The target was the bacterial flagellar protein FliT.

Target sequence: MISWYEYRQLTEREEIMETDANKLIALYKKMLDIAAKEQKEIAGNNLDKIERYCSLKIDIIREIDEINNGESLICCSEKNDELESLIKQIIIINKANAEALSKKRNEIMSELSTVRRRKTAFRAYETCA

Starting binder sequence: MDDMQEALEDLIDFYKGGNKEEFKEFWAKNKESIREFIEKEEKRAKGKDDDEAKLLLSLIKNLYADAEIILIVLDEEEEEE

This is the structural model for those sequences.
């Protein structure tokens, strides 16, 4: 019943779906690795590296969107559990990183406000002469 | 800038509170504006030694990435229904 062309098309479709699922797993693994490196650099206060890792996460999302918009189903059933586990881990670590970044930003904003107050008072003193 | 950070944090709280439709609607309306803000701020801060700007960019990018991943989870949940 299945022609050679239909058989070849089914085989190519299965190959594409399997390749896309492996690409998605690799992309989510890469994102998790980058988020772990981001977490380390937040603790080390390496601001340029933090920003670079956050940019890489956005680039990875664009790649994931391209695969999903190509109408690839996320799911072989075998791969769904791995993808779900990776996504859960990423959400947890991204939330922790966002909280840590917010704390560091608040600390810097408080320090900048103090410096500005001292600078303004110093300038007012100088102009009173 | 603080308004952008607060809006993204509130958005993620919508997800945690189970406000899935509000999450999707907010993101669909605002995704491009947030991306344009990121690009504009990157251009403004390029080559400058501005630690506050670097942290703000890092935080907004982190929240942006988190929102996109949550959208994927929400779409998968709808497919199961």
């Amino acid at each position: 019943m299945i022609s050679w062309y239909e058989y070849r098309q089914l085989t190519e479709r299965e190959e594409i779906m399997e390749t896309d699922a492996n690409k998605l797993i690799a992309l989510y693994k890469k994102m998790l690795d980058i988020a772990a490196k981001e977490q380390k650099e937040i603790a080390g206060n390496n601001l340029d590296k933090i920003e670079r890792y956050c940019s890489l996460k956005i680039d990875i999302i664009r790649e994931i969107d391209e695969i999903n918009n190509g109408e690839s189903l996320i799911c072989c059933s075998e791969k769904n559990d791995e993808l779900e586990s990776l996504i859960k881990q990423i959400i947890i670590i991204n939330k922790a990183n966002a909280e840590a970044l917010s704390k560091k930003r608040n600390e810097i904003m408080s320090e900048l406000s103090t410096v500005r107050r001292r600078k303004t008072a110093f300038r007012a003193y100088e102009t009173c002469a | 800038m603080d308004d952008m950070q607060e809006a993204l944090e509130d958005l993620i709280d919508f997800y945690k509170g189970g406000n899935k439709e509000e999450f999707k609607e907010f993101w669909a309306k605002n995704k491009e504006s947030i991306r344009e803000f990121i690009e504009k701020e990157e251009k403004r801060a390029k080559g400058k030694d501005d630690d506050e700007a670097k942290l703000l960019l890092s935080l907004i990018k982190n929240l942006y990435a988190d929102a996109e991943i949550i959208l994927i989870v929400l779409d998968e949940e709808e497919e199961e229904e």

All structures and effects on binding here came from prediction, so they are presumably reasonable guesses rather than measurements.

Against the starting binder, the first design, Glu52→Ala, Lys54→Arg, Leu55→Tyr and Asp66→Asn, likely won on binding and became the baseline. Tyr55 kept the leucine's contacts with FliT's Leu47, Lys104, Arg105 and Ile108 and added Leu101. Arg54 paired with the target's Glu51 as well as Asp48, while Asn66 hydrogen-bonded to FliT's Asn94 and Ile91 backbone. Together these apparently outweighed the salt bridges lost by binder positions 52 and 61.

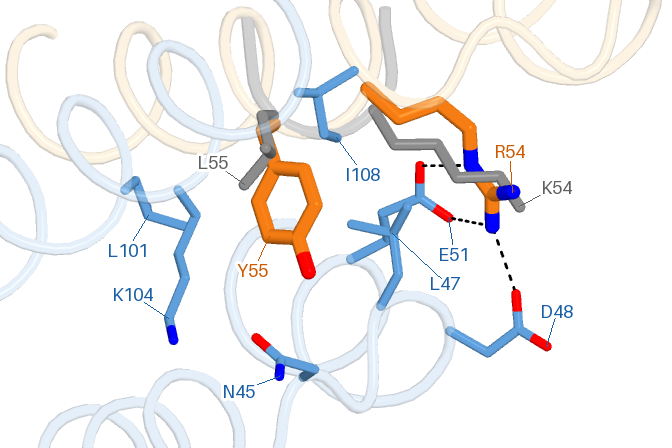
Leu55→Tyr and Lys54→Arg near FliT's Leu47, Asp48, Glu51 and Leu101, with old side chains gray, new ones orange and target residues blue. In every panel, a dashed line is a polar contact in that particular model; the text goes by what most predictions agree on, which may be fewer bonds.

In our computational screen, Arg35→Tyr with Leu71→Phe was predicted to strengthen binding, and both were kept. Arg35 had paired with FliT's Asp65 but sat beside the like-charged Arg62. Tyrosine instead lay against the target's Ile58 and Arg62, which plausibly relieved repulsion. Binder position 71 made no lasting contact either way.

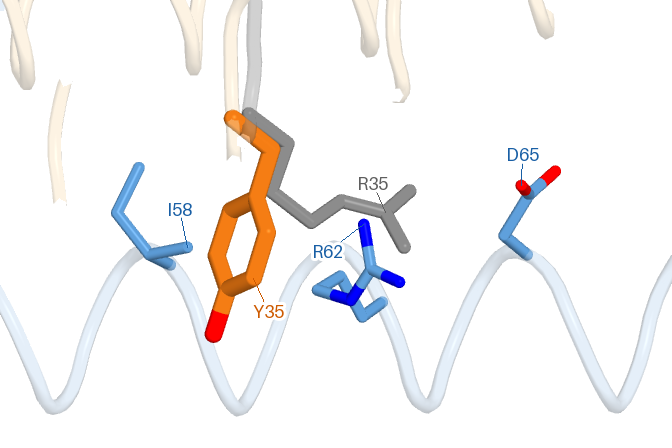
Arg35→Tyr with FliT's Ile58, Arg62 and Asp65.

The Lys16→Phe and Ser58→His variant was expected to be less able to bind, and was dropped. Phe16 removed a positive charge near FliT's Lys95 but found no partner. Ser58 had touched the target's Leu101, and histidine added Ile50, Glu51 and Cys54. Two binder contacts with that Glu51 disappeared, though the cause of the decline remained unclear.

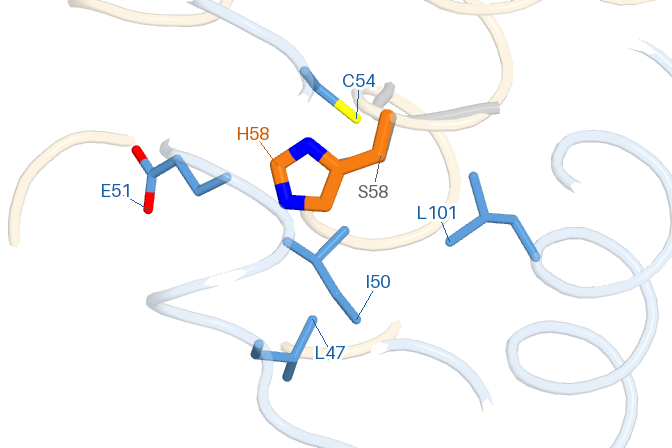
Ser58→His with FliT's Ile50, Glu51, Cys54 and Leu101.

Ala52→Glu, Asn62→His, Asn66→Asp and Glu76→Ile likely lost to the baseline by a wide margin. Glu52 regained its salt bridge to FliT's Arg105, and Ile76 only grazed the target. His62 kept hydrogen bonds to FliT's Glu38 and Lys57 but put a larger ring among Asn97, Ala98 and Leu101. Asp66, lacking a side-chain donor, lost the asparagine's hydrogen bonds. Either of these last two mutations could have been costly.

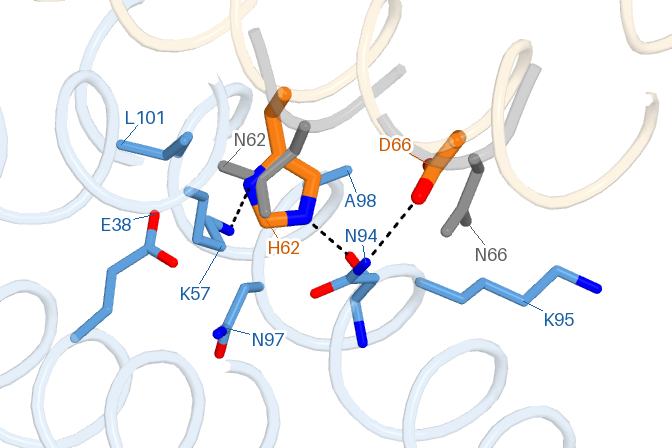
Asn62→His and Asn66→Asp with FliT's Glu38, Lys57, Asn94 and Ala98.

Glu42→Gln with Ser58→Leu was predicted to leave binding essentially unchanged, so the baseline stood. Gln42 removed a negative charge near FliT's Glu51, and Leu58 reached the same target residues that histidine had. Again the binder's Lys46 and Arg54 lost contacts with that glutamate, perhaps offsetting the added bulk.

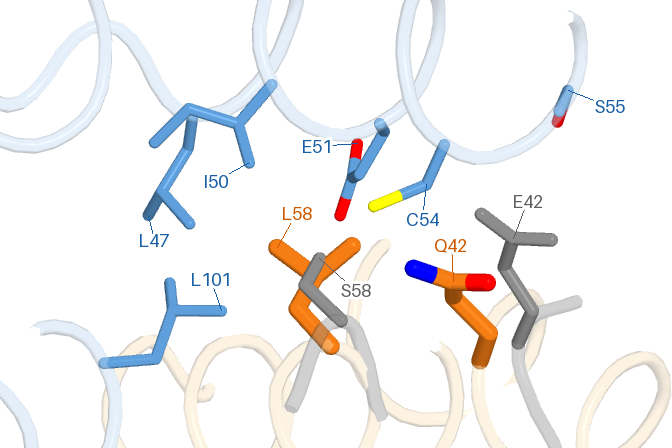
Ser58→Leu and Glu42→Gln with FliT's Ile50, Glu51, Cys54 and Leu101.

Ile69→Leu alone was expected to leave the binder better able to bind, and it entered the baseline. Isoleucine had rested against FliT's Ile61, Ile87 and Ile91; leucine also reached Tyr28 and Ile90. The two side chains are the same size, so branching farther from the backbone probably fitted this hydrophobic pocket better.

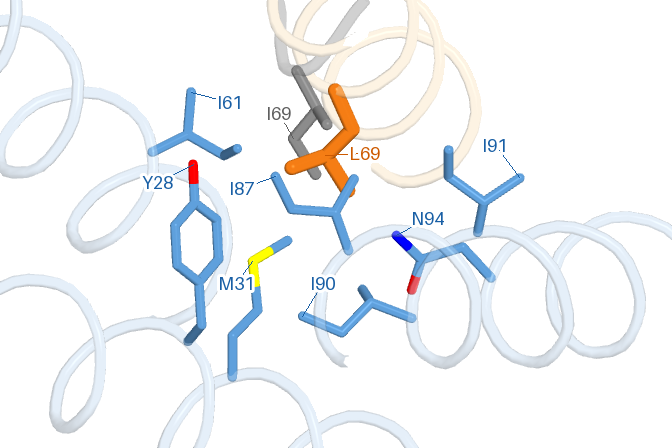
Ile69→Leu among FliT's Tyr28, Ile61, Ile87, Ile90 and Ile91.

Against that baseline, Asp2→Tyr, Leu56→Asp, Lys61→Asn and Leu69→Gln likely lost heavily. The salt bridge to FliT's Arg105 passed from binder position 2 to 56, and the shorter Asn61 no longer reached the target's Ser55 or Ile58. Gln69 hydrogen-bonded to FliT's Tyr28 but gave up Ile61, Ile87 and Ile90. A polar amide in that greasy pocket was a natural suspect, though it was not tested alone.

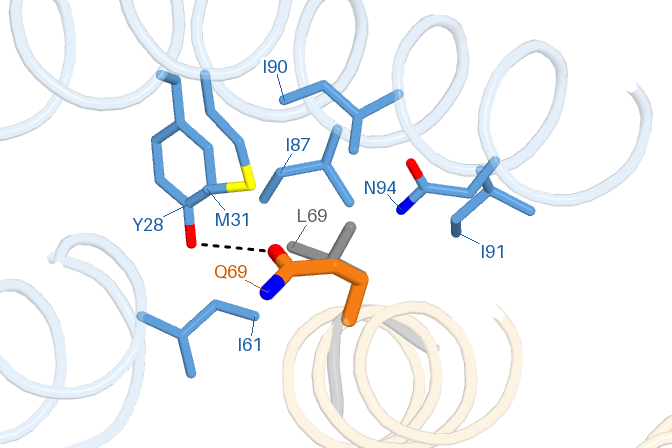
Leu69→Gln among FliT's Tyr28, Ile61, Ile87, Ile90 and Ile91.

Gln5→Asn, Tyr55→Ala, Glu68→Lys and Ile72→Phe were predicted to weaken binding greatly and were discarded. Asn5 gained a hydrogen bond to FliT's Arg105, Lys68 turned repulsion from its Asp65 into a salt bridge, and position 72 stayed peripheral. Ala55, however, lost the target's Leu47, Leu101, Lys104 and Ile108. I would guess that stripping this patch cost more than the polar gains repaid.

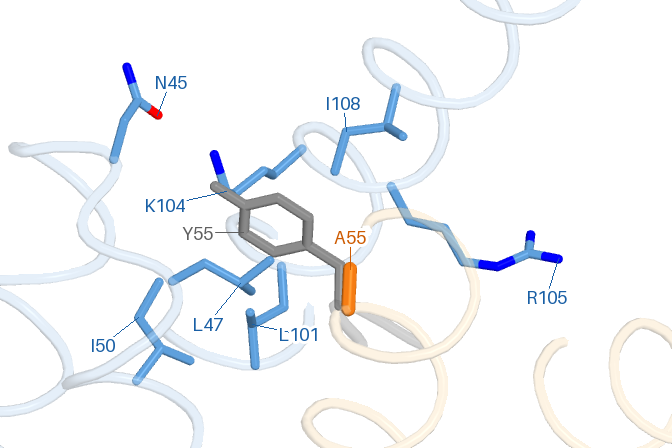
Tyr55→Ala with FliT's Leu47, Leu101, Lys104, Arg105 and Ile108.

The Leu59→Glu and Glu76→Ile variant was predicted to bind better and became the baseline. Glu59 lay against FliT's Ala98, Leu101 and Ser102 just as leucine had, and Ile76 merely brushed its Glu84 and Ile87. Elsewhere, the binder's Glu77 paired with the target's Lys88 and binder Ala65 met target Ile61. The mutated residues' own contacts did not explain the gain.

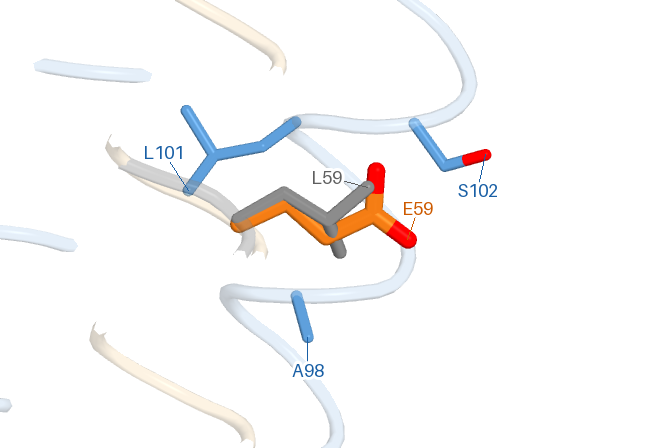
Leu59→Glu with FliT's Ala98, Leu101 and Ser102.

Ala65→Gln likely lost on binding against this baseline. Alanine had touched just FliT's Ile61, whereas glutamine also reached Met31 and Ile58 and hydrogen-bonded to Lys57 and Asn94. But the binder's Leu69 lost the target's Tyr28, suggesting that the longer side chain crowded a closely fitted spot.

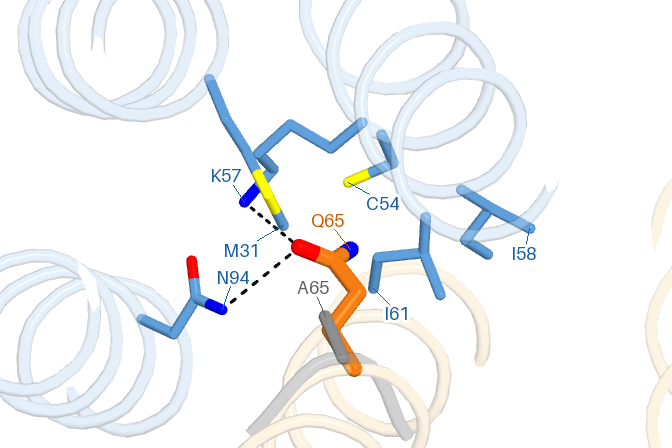
Ala65→Gln with FliT's Met31, Lys57, Ile58, Ile61 and Asn94.

In the screen, Glu68→Asn with Glu79→Ala was predicted to make little difference and was not kept. Asn68 still touched FliT's Ile61 but shed both contact and repulsion with Asp65, possibly an even trade. Ala79 gave up only a glancing contact with the target's Leu73.

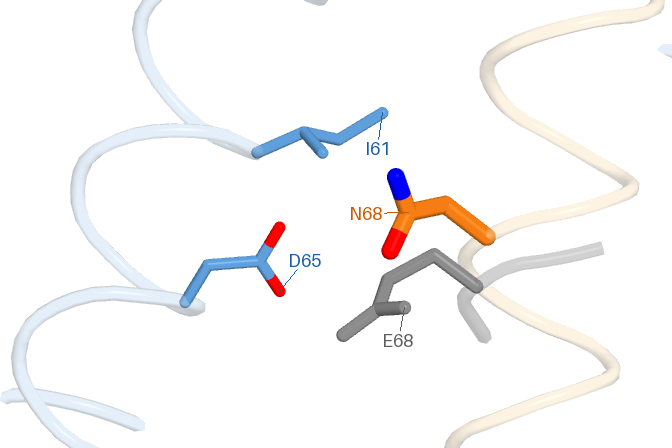
Glu68→Asn with FliT's Ile61 and Asp65.

The Glu32→Trp and Glu59→His variant was expected to be about as able to bind as the baseline, which stayed. Trp32 lost the salt bridge to FliT's Arg62, and His59 retained only the target's Ala98. Neither set of lost contacts seemed essential.

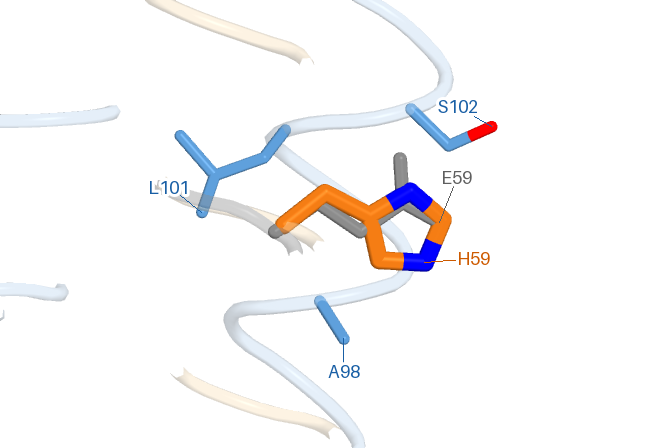
Glu59→His with FliT's Ala98, Leu101 and Ser102.

Asp2→Ala with Glu32→Asn likely tied with the baseline and was set aside. Ala2 abandoned FliT's Arg105, and Asn32 swapped a salt bridge to its Arg62 for a hydrogen bond. The binder's Glu59 picked up that Arg105, which may have compensated.

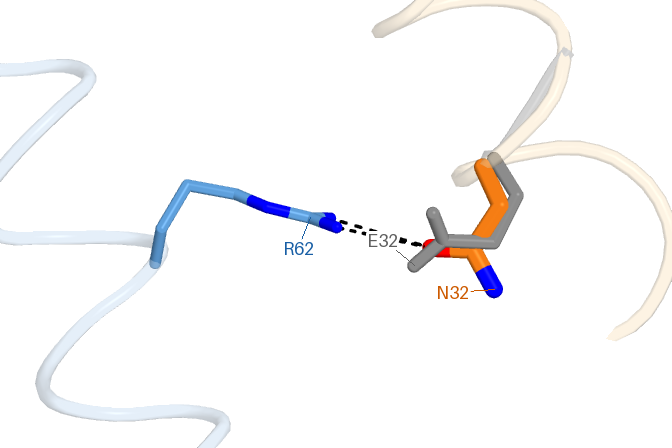
Glu32→Asn with FliT's Arg62.

Lys16→Arg with Glu59→Arg was predicted to leave binding about level, and the baseline held. Arg16 remained a like charge near FliT's Lys95. Arg59 covered the same target residues as glutamate and added a hydrogen bond to the backbone of FliT's Ala98. Tolerance of this reversal suggested that charge mattered little at position 59.

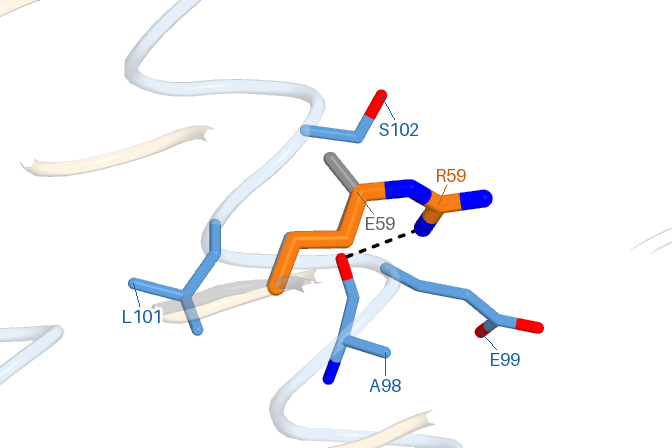
Glu59→Arg with FliT's Ala98, Glu99, Leu101 and Ser102.

The Asp2→Tyr and Asn66→Val variant was expected to bind about equally well and was not adopted. Tyr2 lay against FliT's Arg105, whose salt bridge again passed to the binder's Glu59. Val66 traded hydrogen bonds for packing against the target's Asn94 and Lys95. Those bonds were apparently replaceable, so any trouble with Asp66 may have come from its charge.

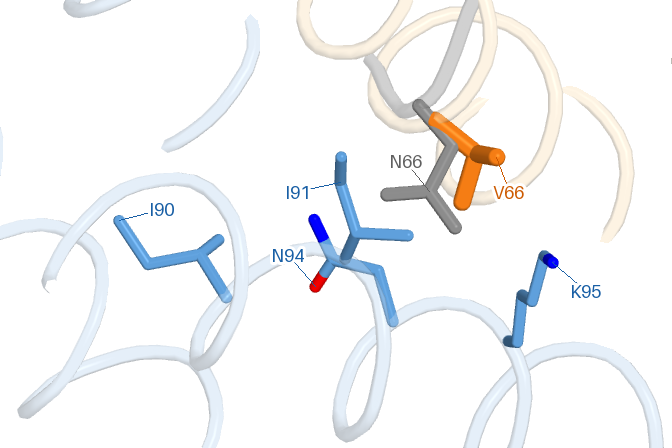
Asn66→Val with FliT's Ile91, Asn94 and Lys95.

Against the baseline, Tyr64→Trp with Glu80→Arg likely lost on binding. Trp64 added FliT's Ile61 to the existing Ile58 contact, and Arg80 replaced repulsion from its Asp81 and Glu84 with salt bridges. These looked favorable and did not explain the result, although the binder's Asp2 and Glu42 lost polar contacts elsewhere.

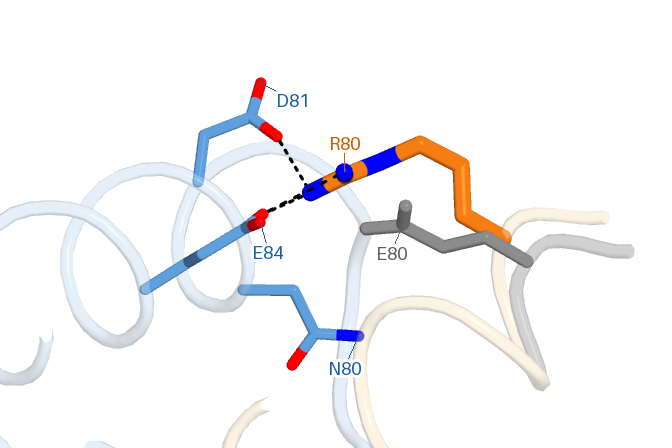
Glu80→Arg with FliT's Asn80, Asp81 and Glu84.

Asp2→Asn with Glu79→Ala was predicted to have no clear effect on binding, leaving the baseline in place. Asn2 only skimmed FliT's Arg105, which once more paired with the binder's Glu59, and Ala79 let go of the target's Leu73. Both ends of the binder seemed forgiving at these positions.

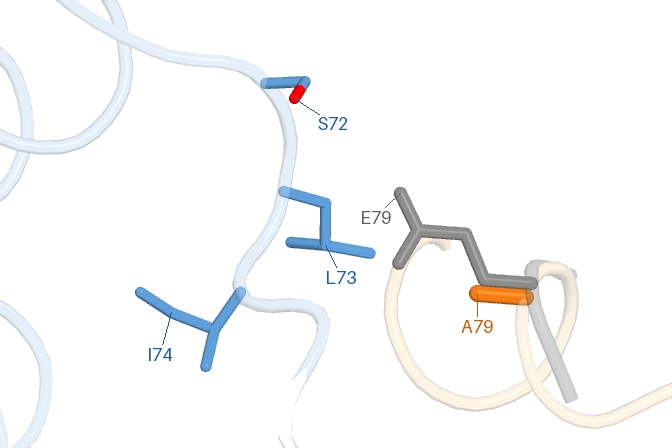
Glu79→Ala with FliT's Ser72, Leu73 and Ile74.

The Lys31→Asn and Tyr64→Ile variant was expected to be less able to bind and was dropped. Asn31 lost the salt bridge to FliT's Asp65, while Ile64 still touched its Ile58. Both designs that replaced Tyr64 fared worse and lost the same binder Asp2 and Glu42 contacts, hinting that tyrosine helped seat the binder, though each carried a second mutation.

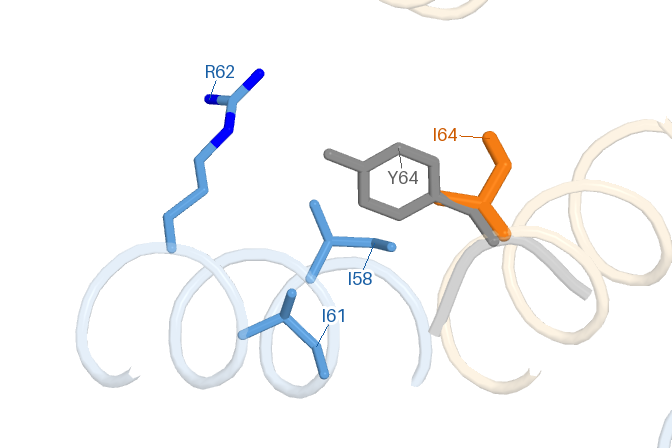
Tyr64→Ile with FliT's Ile58, Ile61 and Arg62.

The best design overall carried Arg35→Tyr, Glu52→Ala, Lys54→Arg, Leu55→Tyr, Leu59→Glu, Asp66→Asn, Ile69→Leu, Leu71→Phe and Glu76→Ile. It was predicted to bind far better than the starting binder, with a confidently modelled interface.

Final binder sequence: MDDMQEALEDLIDFYKGGNKEEFKEFWAKNKESIYEFIEKEEKRAKGKDDDAARYLLSEIKNLYANAELIFIVLDIEEEEE

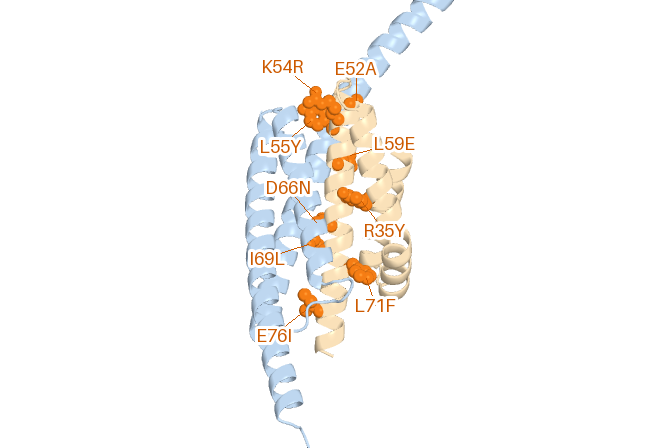
The final complex, with FliT pale blue, the binder pale orange and side chains that differ from the start as orange spheres.

The predictions favored a binder whose third helix covered two hydrophobic sites: a large side chain such as Tyr55 across FliT's Leu47, Leu101 and Ile108, and Leu69 in the pocket around its Tyr28 and Ile87. Between them, the preferred binder residues were a small Ala65, Asn62 bonded to the target's Glu38 and Lys57, and an uncharged asparagine or valine at 66. Alongside, the binder's Arg54 met FliT's Asp48 and Glu51, and its Tyr35 and Tyr64 rested on the target's Ile58. Binder positions 2, 32, 59 and 79 were permissive.

The predictions argued most directly against glutamine at binder position 65. Less certainly, since mutations came in groups, they disfavored shrinking 55, making 69 polar, putting histidine at 62 or aspartate at 66, and replacing Tyr64. Extra salt bridges did not rescue designs that gave up the central hydrophobic packing.